# A minibinder for a phage gp6-like head-tail connector protein

Our target is a phage gp6-like head-tail connector protein from Fusobacteriales, with this sequence: MKIEKYSNKMQKFLKQEYGEKEKINNALNIFIQEGKDIAQTMGIEDLTDDNVLLELYAEYRIYSAMGNEKIASFKLSSFNNLIKGILELEKRRSSEKKQAKKKGMLIFNE

And here is our starting design, a helical minibinder of 75 residues: SMSNDQLQAKAQALFREGKSLIRAGGTKAQFEAVLAELKETLAAAKNQPEPDDFLIIFVERLIAGAEEKIRRMGN

Co-folded model of the target and the binder:
């Protein structure tokens, strides 16, 4: 995930908090991987790093680190609602039932 | 009392803690502590004035994962 995808306010915070571009990119990659893990727990697969869903999660983490809990909470709700929407679309397009519980049971066995 | 959004943030923090324990080779007791907090979070989520099914499902899956991890360590 590239820093340029985020607002000027978030970019300024990331530069102040992490300093160099490499450290900023590492922090963003951690946030993206966390968002991927959560989405996978809910049954969403095959997400790319540049997906809008994962951008929402990274923004949540950034605003939370900035101390702006109102915007962070809104970004977290947006992330959760988009997951719900994706899952509803997959349910409508597929009659096959997947056991998302099995995927959740393996989260801590990596 | 915590809101749905606060409980979601707590659940995700507990998820991050569990992942960190896996990477660090955490003890059974540490996973049991995470499980206990997840169970408290689930109870609080179910007692919300407007329960959030997304939150409840997420926490239930984390509980299942933690229970399986603890079970494998207990052999």
């Amino acid at each position: 995930m590239k820093i340029e995808k985020y607002s000027n306010k978030m970019q300024k915070f990331l530069k102040q908090e992490y300093g160099e571009k490499e450290k900023i990119n590492n922090a963003l990659n951690i946030f993206i991987q966390e968002g991927k893990d959560i989405a996978q727990t809910m049954g969403i697969e095959d997400l790319t790093d540049d997906n809008v869903l994962l951008e929402l999660y990274a923004e949540y983490r950034i605003y939370s680190a900035m101390g702006n809990e109102k915007i962070a909470s809104f970004k977290l709700s947006s992330f959760n609602n988009l997951i719900k929407g994706i899952l509803e679309l997959e349910k409508r397009r597929s009659s096959e039932k997947k056991q998302a519980k099995k995927k959740g049971m393996l989260i801590f066995n990596e | 009392s915590m809101s749905n959004d606060q409980l979601q943030a707590k659940a995700q923090a507990l998820f991050r803690e569990g992942k960190s324990l896996i990477r660090a080779g955490g003890t059974k007791a540490q996973f049991e502590a995470v499980l206990a907090e997840l169970k408290e979070t689930l109870a609080a989520a179910k007692n919300q004035p407007e329960p959030d099914d997304f939150l409840i499902i997420f926490v239930e899956r984390l509980i299942a994962g933690a229970e399986e991890k603890i079970r494998r360590m207990g052999n």

Let's begin with the site. The target's helices present hydrophobic and aromatic side chains, including Ile38, Met42, Tyr60, Leu76 and Ile83, among charged ones such as Glu34, Asp37 and Lys84. Its tail adds a loop from Ile107 to Glu110.

Every structure and outcome we discuss comes from computation, and none from measurement. At each step we make a mutation in the binder and compare the variant with the best design so far, which I call the reference.

## Along the binder's helices 3 and 1

We start with R61W, in helix 3. The starting design cannot be placed reliably on the target, so I can't tell you what Arg61, or any of its other residues, touches. The mutation is predicted to impair binding. A flexible, positive side chain has become a bulky aromatic one, but the variant's placement is uncertain too, and no contact explains the loss.

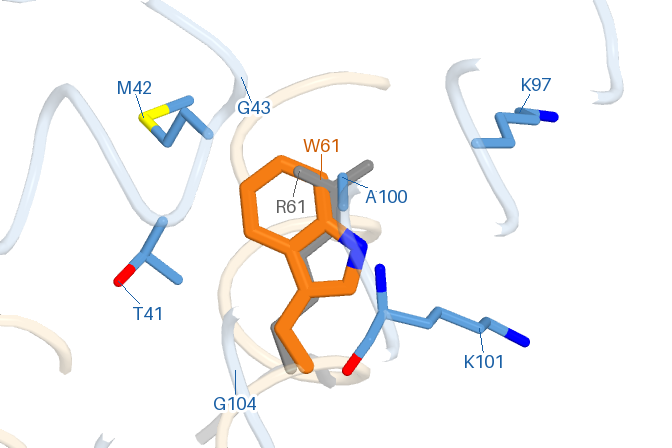
R61W, with the old side chain in gray, the new one in orange, and target residues including Thr41, Met42 and Ala100 in blue. Throughout, dashed lines are the polar contacts of just the one model drawn; the text follows the consensus of the predictions, so the two can differ.

Next comes R61L, which replaces the same arginine with a smaller, branched hydrophobic residue. This variant underperforms in silico. It has no dependable pose, though the result suggests that the size of tryptophan is not the whole problem.

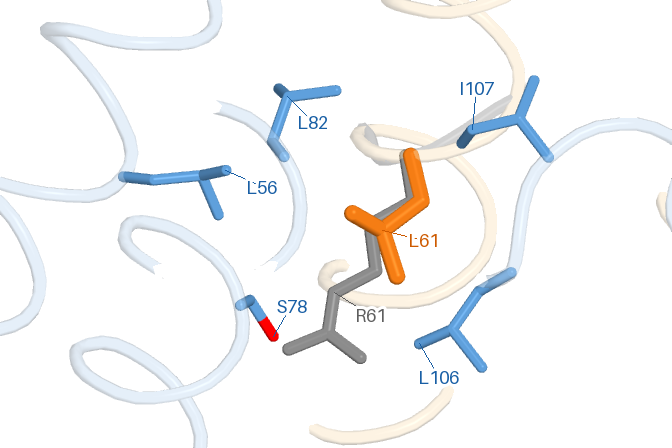
R61L, with the old binder laid onto the new pose and target residues including Leu56, Leu82 and Ile107.

Near the end of helix 3, R72Q trades another arginine for a neutral amide. The change is predicted to be tolerated. The binder's position remains unresolved, and with nothing gained we keep the reference.

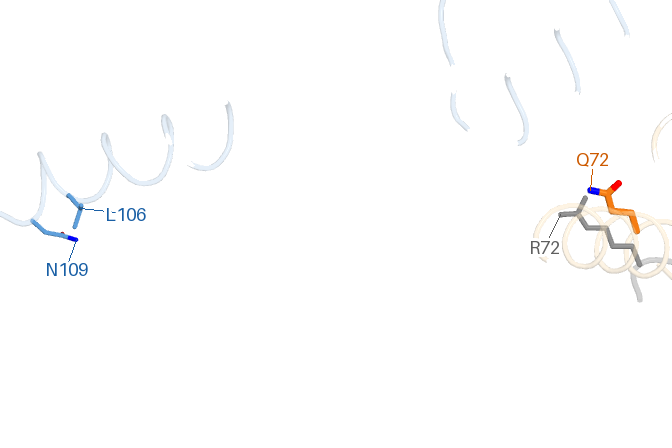
R72Q, shown with the target's Leu106 and Asn109.

Back at Arg61, R61H introduces a shorter, polar ring that is usually uncharged. It is predicted to be damaging. I have no trustworthy contacts to offer, but polarity alone seems a poor substitute for arginine.

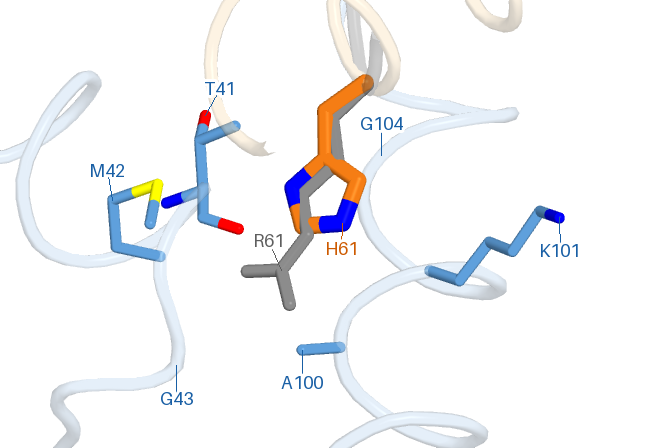
R61H, with target residues including Thr41, Met42 and Lys101.

F54Q turns an aromatic residue early in helix 3, its partners unknown, into a polar one. The variant performs about as well as the reference in silico. This time we can read contacts: Gln54 rests against the target's Lys84 and Leu87. They bring no clear advantage, so Phe54 stays.

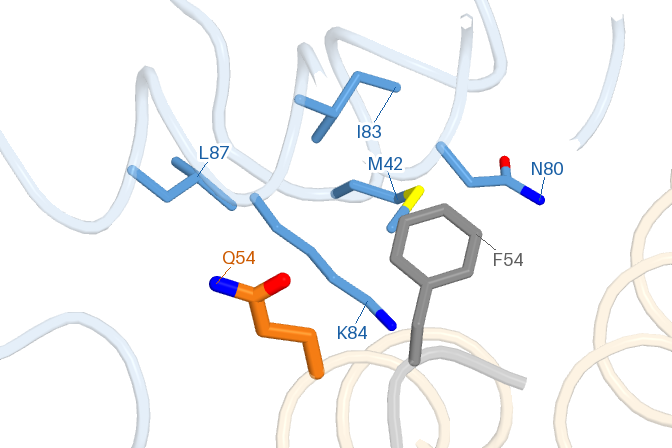
F54Q, with target residues including Met42, Lys84 and Leu87.

What about R61S, which cuts the arginine down to a small hydroxyl-bearing side chain? It is predicted to impair binding. The pose is still uncertain, but simply making room at this position does not appear to help.

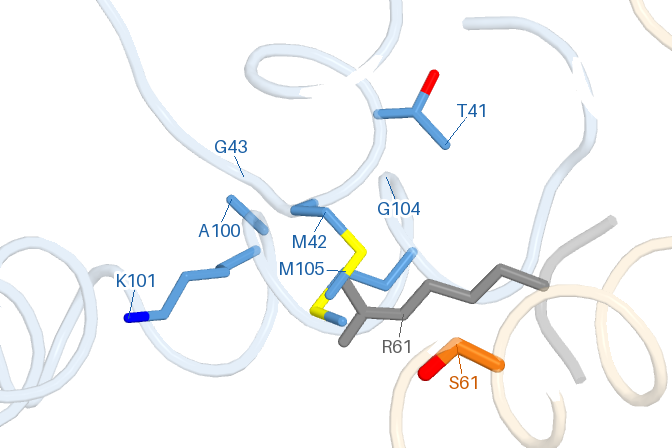
R61S, with target residues including Thr41, Gly104 and Met105.

Over in helix 1, K19V replaces a long, charged lysine with a short, branched valine. The variant underperforms in silico. Valine is less comfortable in a helix, which may contribute, although without a reliable complex that is a guess.

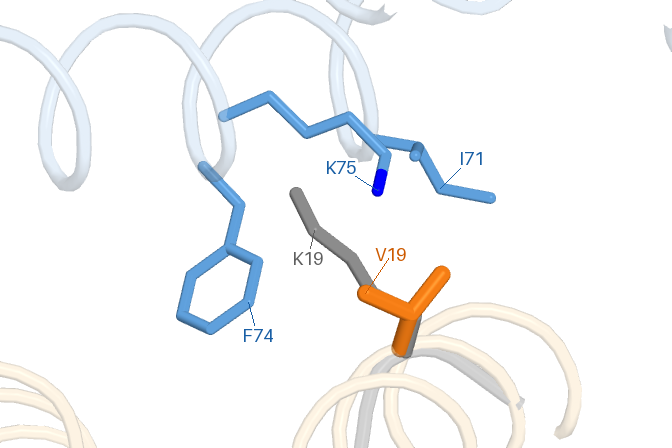
K19V, with the old binder laid onto the new pose and the target's Ile71, Phe74 and Lys75.

E68R reverses a charge on helix 3, from negative to positive. The reversal is predicted to be tolerated. It does nothing to settle the binder on the target, and we leave it behind.

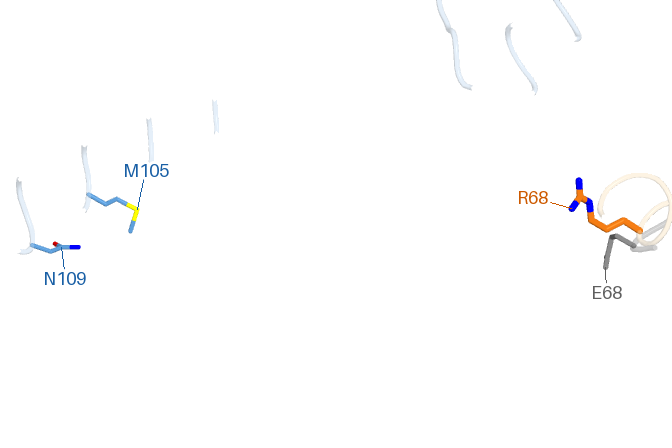
E68R, shown with the target's Met105 and Asn109.

One position along, K69I exchanges lysine for hydrophobic isoleucine. This one is predicted to be damaging. With neither design convincingly docked, the cause remains open.

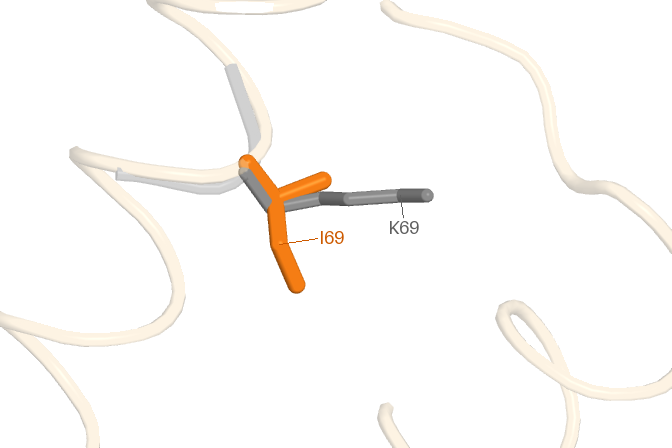
K69I, with the old binder laid onto the new pose and no target residue near enough to draw.

L62Y puts a larger, aromatic side chain in place of a helix 3 leucine. Predicted binding is essentially unchanged. The placement is still ambiguous, and the starting design remains our reference.

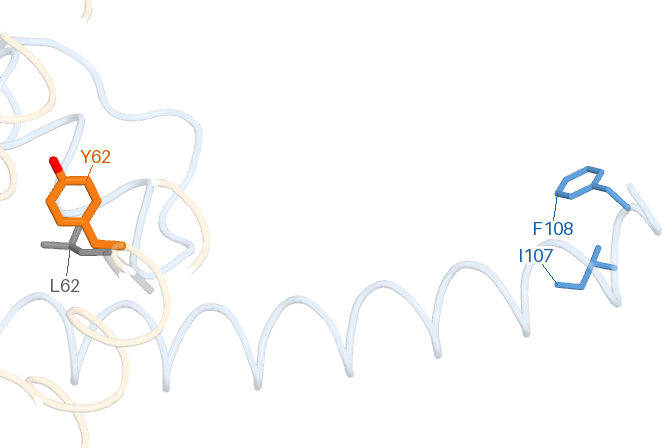
L62Y, shown with the target's Ile107 and Phe108.

## The far end of helix 1

Now consider I22H. The isoleucine, whose contacts we cannot assign, gives way to a ring that can donate and accept hydrogen bonds. The mutation is predicted to improve binding, and this variant becomes the reference.

We also get a defined pose. His22 hydrogen-bonds to the backbone of the target's Phe108 and Glu110, and lies against Phe108 and Asn109. A loop often leaves backbone groups free for a partner, and an isoleucine side chain cannot bond to them. Histidine probably helps by fastening the tail to the binder.

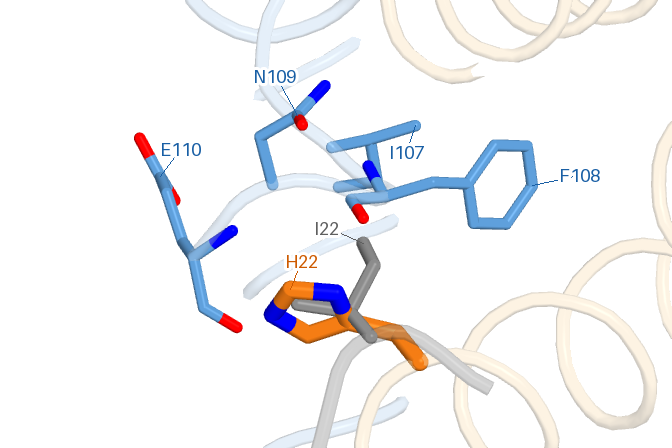
I22H, shown with the target's Ile107, Phe108, Asn109 and Glu110.

## Around the target's Thr41 and Met42

With His22 carried forward, the next step is R61N. In the reference, Arg61 hydrogen-bonds to the backbone of the target's Thr41, Ser94 and Ser95, and leans on Thr41 and Ala100. The mutation is predicted to be severely damaging. The defined pose is lost, plausibly because asparagine has neither the reach nor the charge of arginine.

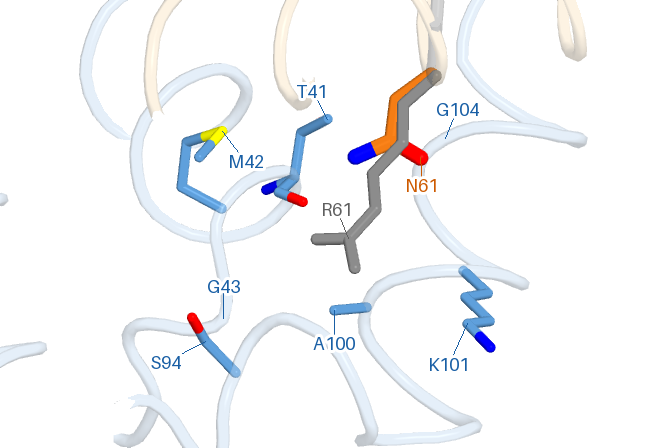
R61N, laid onto the earlier design's pose, with target residues including Thr41, Ser94 and Ala100.

Then we have F54D. Phe54 nestles among the target's Met42, Asn80, Ile83 and Lys84. The variant underperforms in silico by a wide margin, and it can no longer be placed with confidence. A likely reason is the cost of burying a negative charge beside Met42 and Ile83, even with Lys84 nearby. Remember that neutral glutamine is tolerated here, though only in the starting design, which has no settled pose to lose.

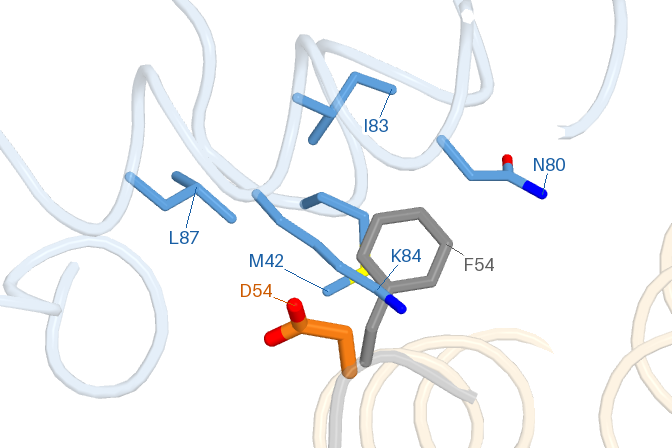
F54D, laid onto the earlier design's pose, with target residues including Met42, Ile83 and Lys84.

R61K replaces the arginine, with its hydrogen bonds to the target's backbone, by a lysine. The change is predicted to be advantageous, so Lys61 joins His22 in the reference.

Lys61 lies along the target's Thr41 and Met42 and makes none of those hydrogen bonds, so they appear dispensable. Lysine and arginine share length, flexibility and positive charge, a combination missing from the other residues tried here. The slimmer lysine may simply fit this surface better.

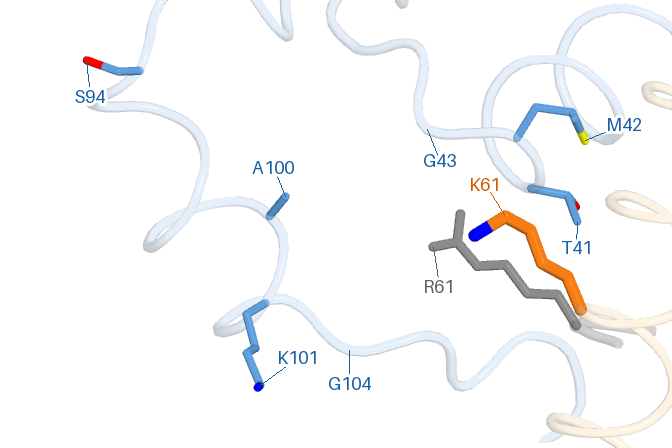
R61K, with target residues including Thr41, Met42 and Ser94.

## The beginning of helix 1

That brings us to D5F. Asp5 forms a hydrogen bond with the target's Ser73, and phenylalanine replaces its carboxylate with a nonpolar ring. The variant outperforms the reference in silico by a large margin and takes its place.

Phe5 settles against the target's Tyr60, Ala72, Ser73 and Leu76. This mostly hydrophobic patch probably gains more from being covered by a ring than from the old hydrogen bond. The effect also extends along the helix, where the binder's Gln12 gains a hydrogen bond to Tyr60 and its Phe15 now meets the target's Ile38.

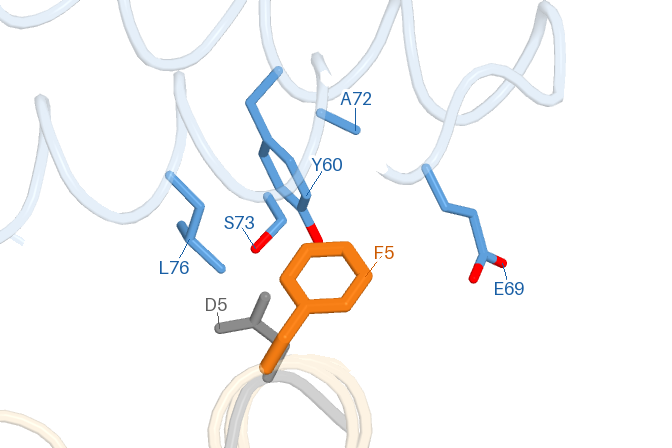
D5F, shown with the target's Tyr60, Glu69, Ala72, Ser73 and Leu76.

## From the target's Met42 to its tail

Returning to helix 3, we try F58L. Phe58 covers the target's Ile38, Thr41 and Met42. The mutation is predicted to be tolerated, and the reference stands. Leu58 keeps Ile38 and Met42, which suggests that hydrophobic contact matters more here than an aromatic ring. Elsewhere, the binder's Lys19 gains packing against the target's Asp37, while its Gln12 loses a hydrogen bond to the target's Tyr57.

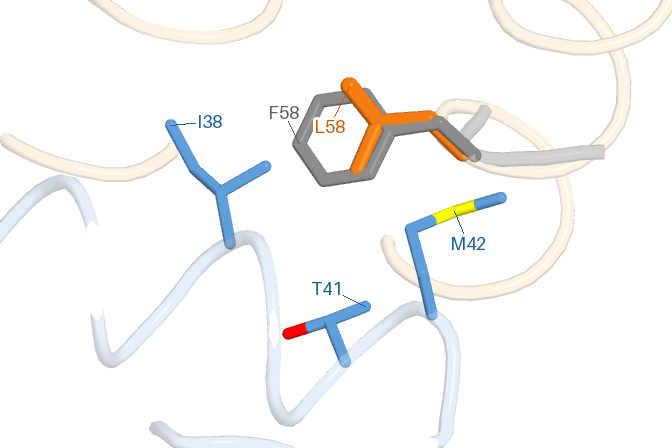
F58L, shown with the target's Ile38, Thr41 and Met42.

G65L adds a side chain where glycine only grazes the target's Ile107 and Phe108. In silico, the two designs come out about level. Leu65 makes no lasting contact with the target, which may be why the added hydrophobic surface earns nothing. We keep the glycine.

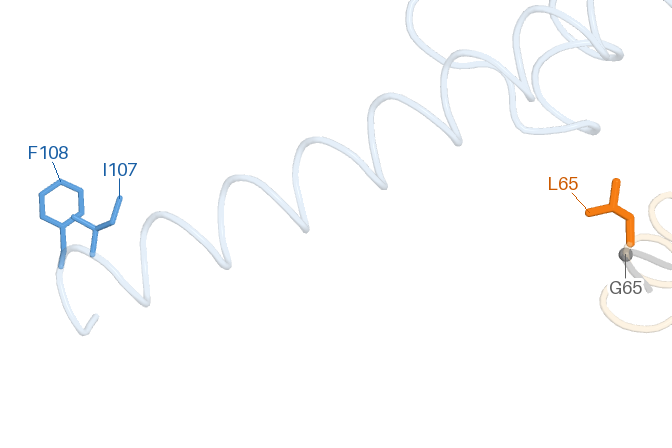
G65L, shown with the target's Ile107 and Phe108.

K61E reverses the charge of the lysine that rests on the target's Thr41 and Met42. It is predicted to impair binding, so Lys61 stays. Yet Glu61 touches Thr41 and Gly104 of the target and hydrogen-bonds to the Gly104 backbone. The binder's Gly65 also gains a backbone hydrogen bond to Gly104, and its Lys19 and Lys69 reach the target's Phe108. New contacts, then, are no guarantee of a better prediction. Losing the positive charge or the contact with Met42 may outweigh them.

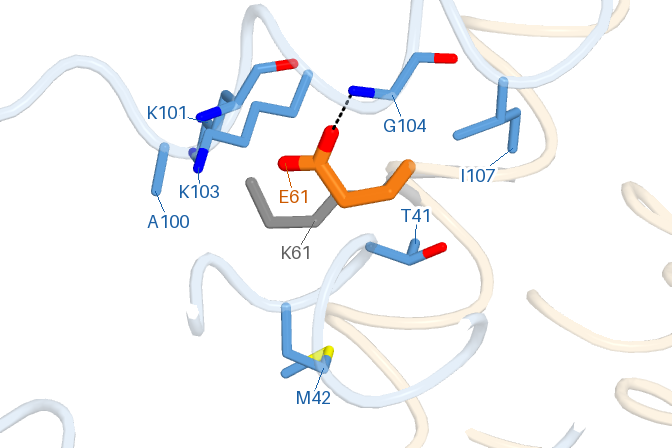
K61E, with target residues including Thr41, Met42 and Gly104.

In helix 1, R23H replaces an arginine that lies against the target's Glu110 and forms a salt bridge with it. The mutation is predicted to be tolerated, with no gain to carry forward. His23 has no persistent partner on the target, so the bridge seems to contribute little, perhaps because it sits at an exposed chain end.

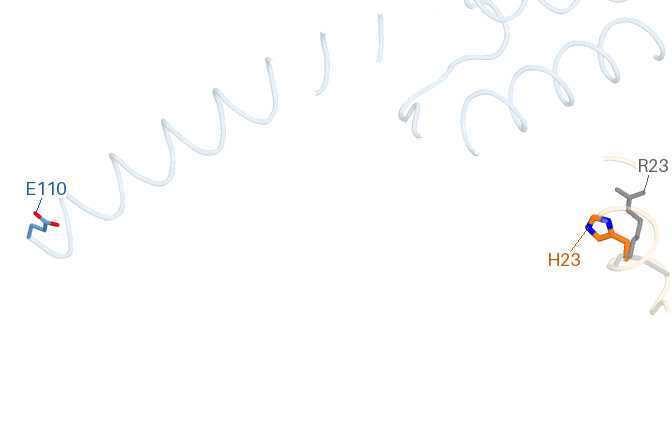
R23H, shown with the target's Glu110.

## The interface as a whole

The best design is D5F/I22H/R61K. It far outperforms the start in silico, and its interface is predicted with confidence.

Here is its sequence: SMSNFQLQAKAQALFREGKSLHRAGGTKAQFEAVLAELKETLAAAKNQPEPDDFLIIFVEKLIAGAEEKIRRMGN

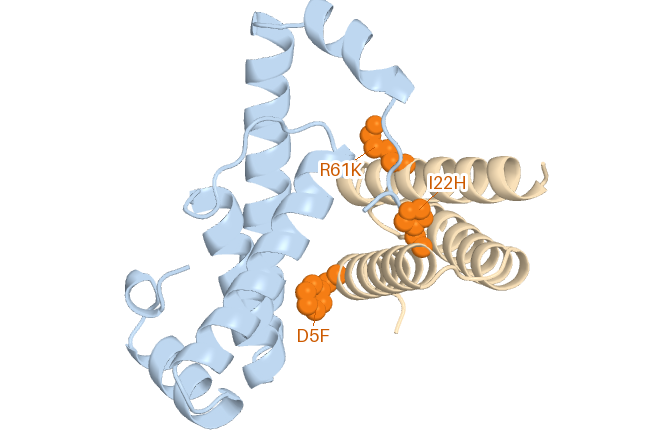
The whole final complex, with the target in pale blue, the binder in pale orange and the side chains that differ from the start as orange spheres.

So what does this target want? On helix 1, the predictions favor an anchor at each end: a hydrophobic ring at position 5 against the target's Tyr60 and Leu76, and a histidine at position 22 that bonds to the backbone of the tail. Between them, the binder's Gln8, Gln12, Phe15 and Arg16 make contacts that no mutation here tests directly, and its Lys19 forms a salt bridge with the target's Asp37.

On helix 3, they favor hydrophobic cover for the target's Ile38, Met42 and Ile83, supplied by the binder's Phe54, Ile57 and either phenylalanine or leucine at 58. Position 61 does best with a long, flexible, positive side chain, lysine ahead of arginine, although no salt bridge explains that preference. Positions 23 and 65 accept the substitutions tried, as do 62, 68 and 72 in the starting design.

The predictions argue against aspartate at 54, against short, acidic, aromatic or purely hydrophobic residues at 61 and, on the less certain evidence of the starting design, against valine at 19 and isoleucine at 69. Above all, they favor a binder that covers the hydrophobic patches on the target's helices while holding its tail by the backbone.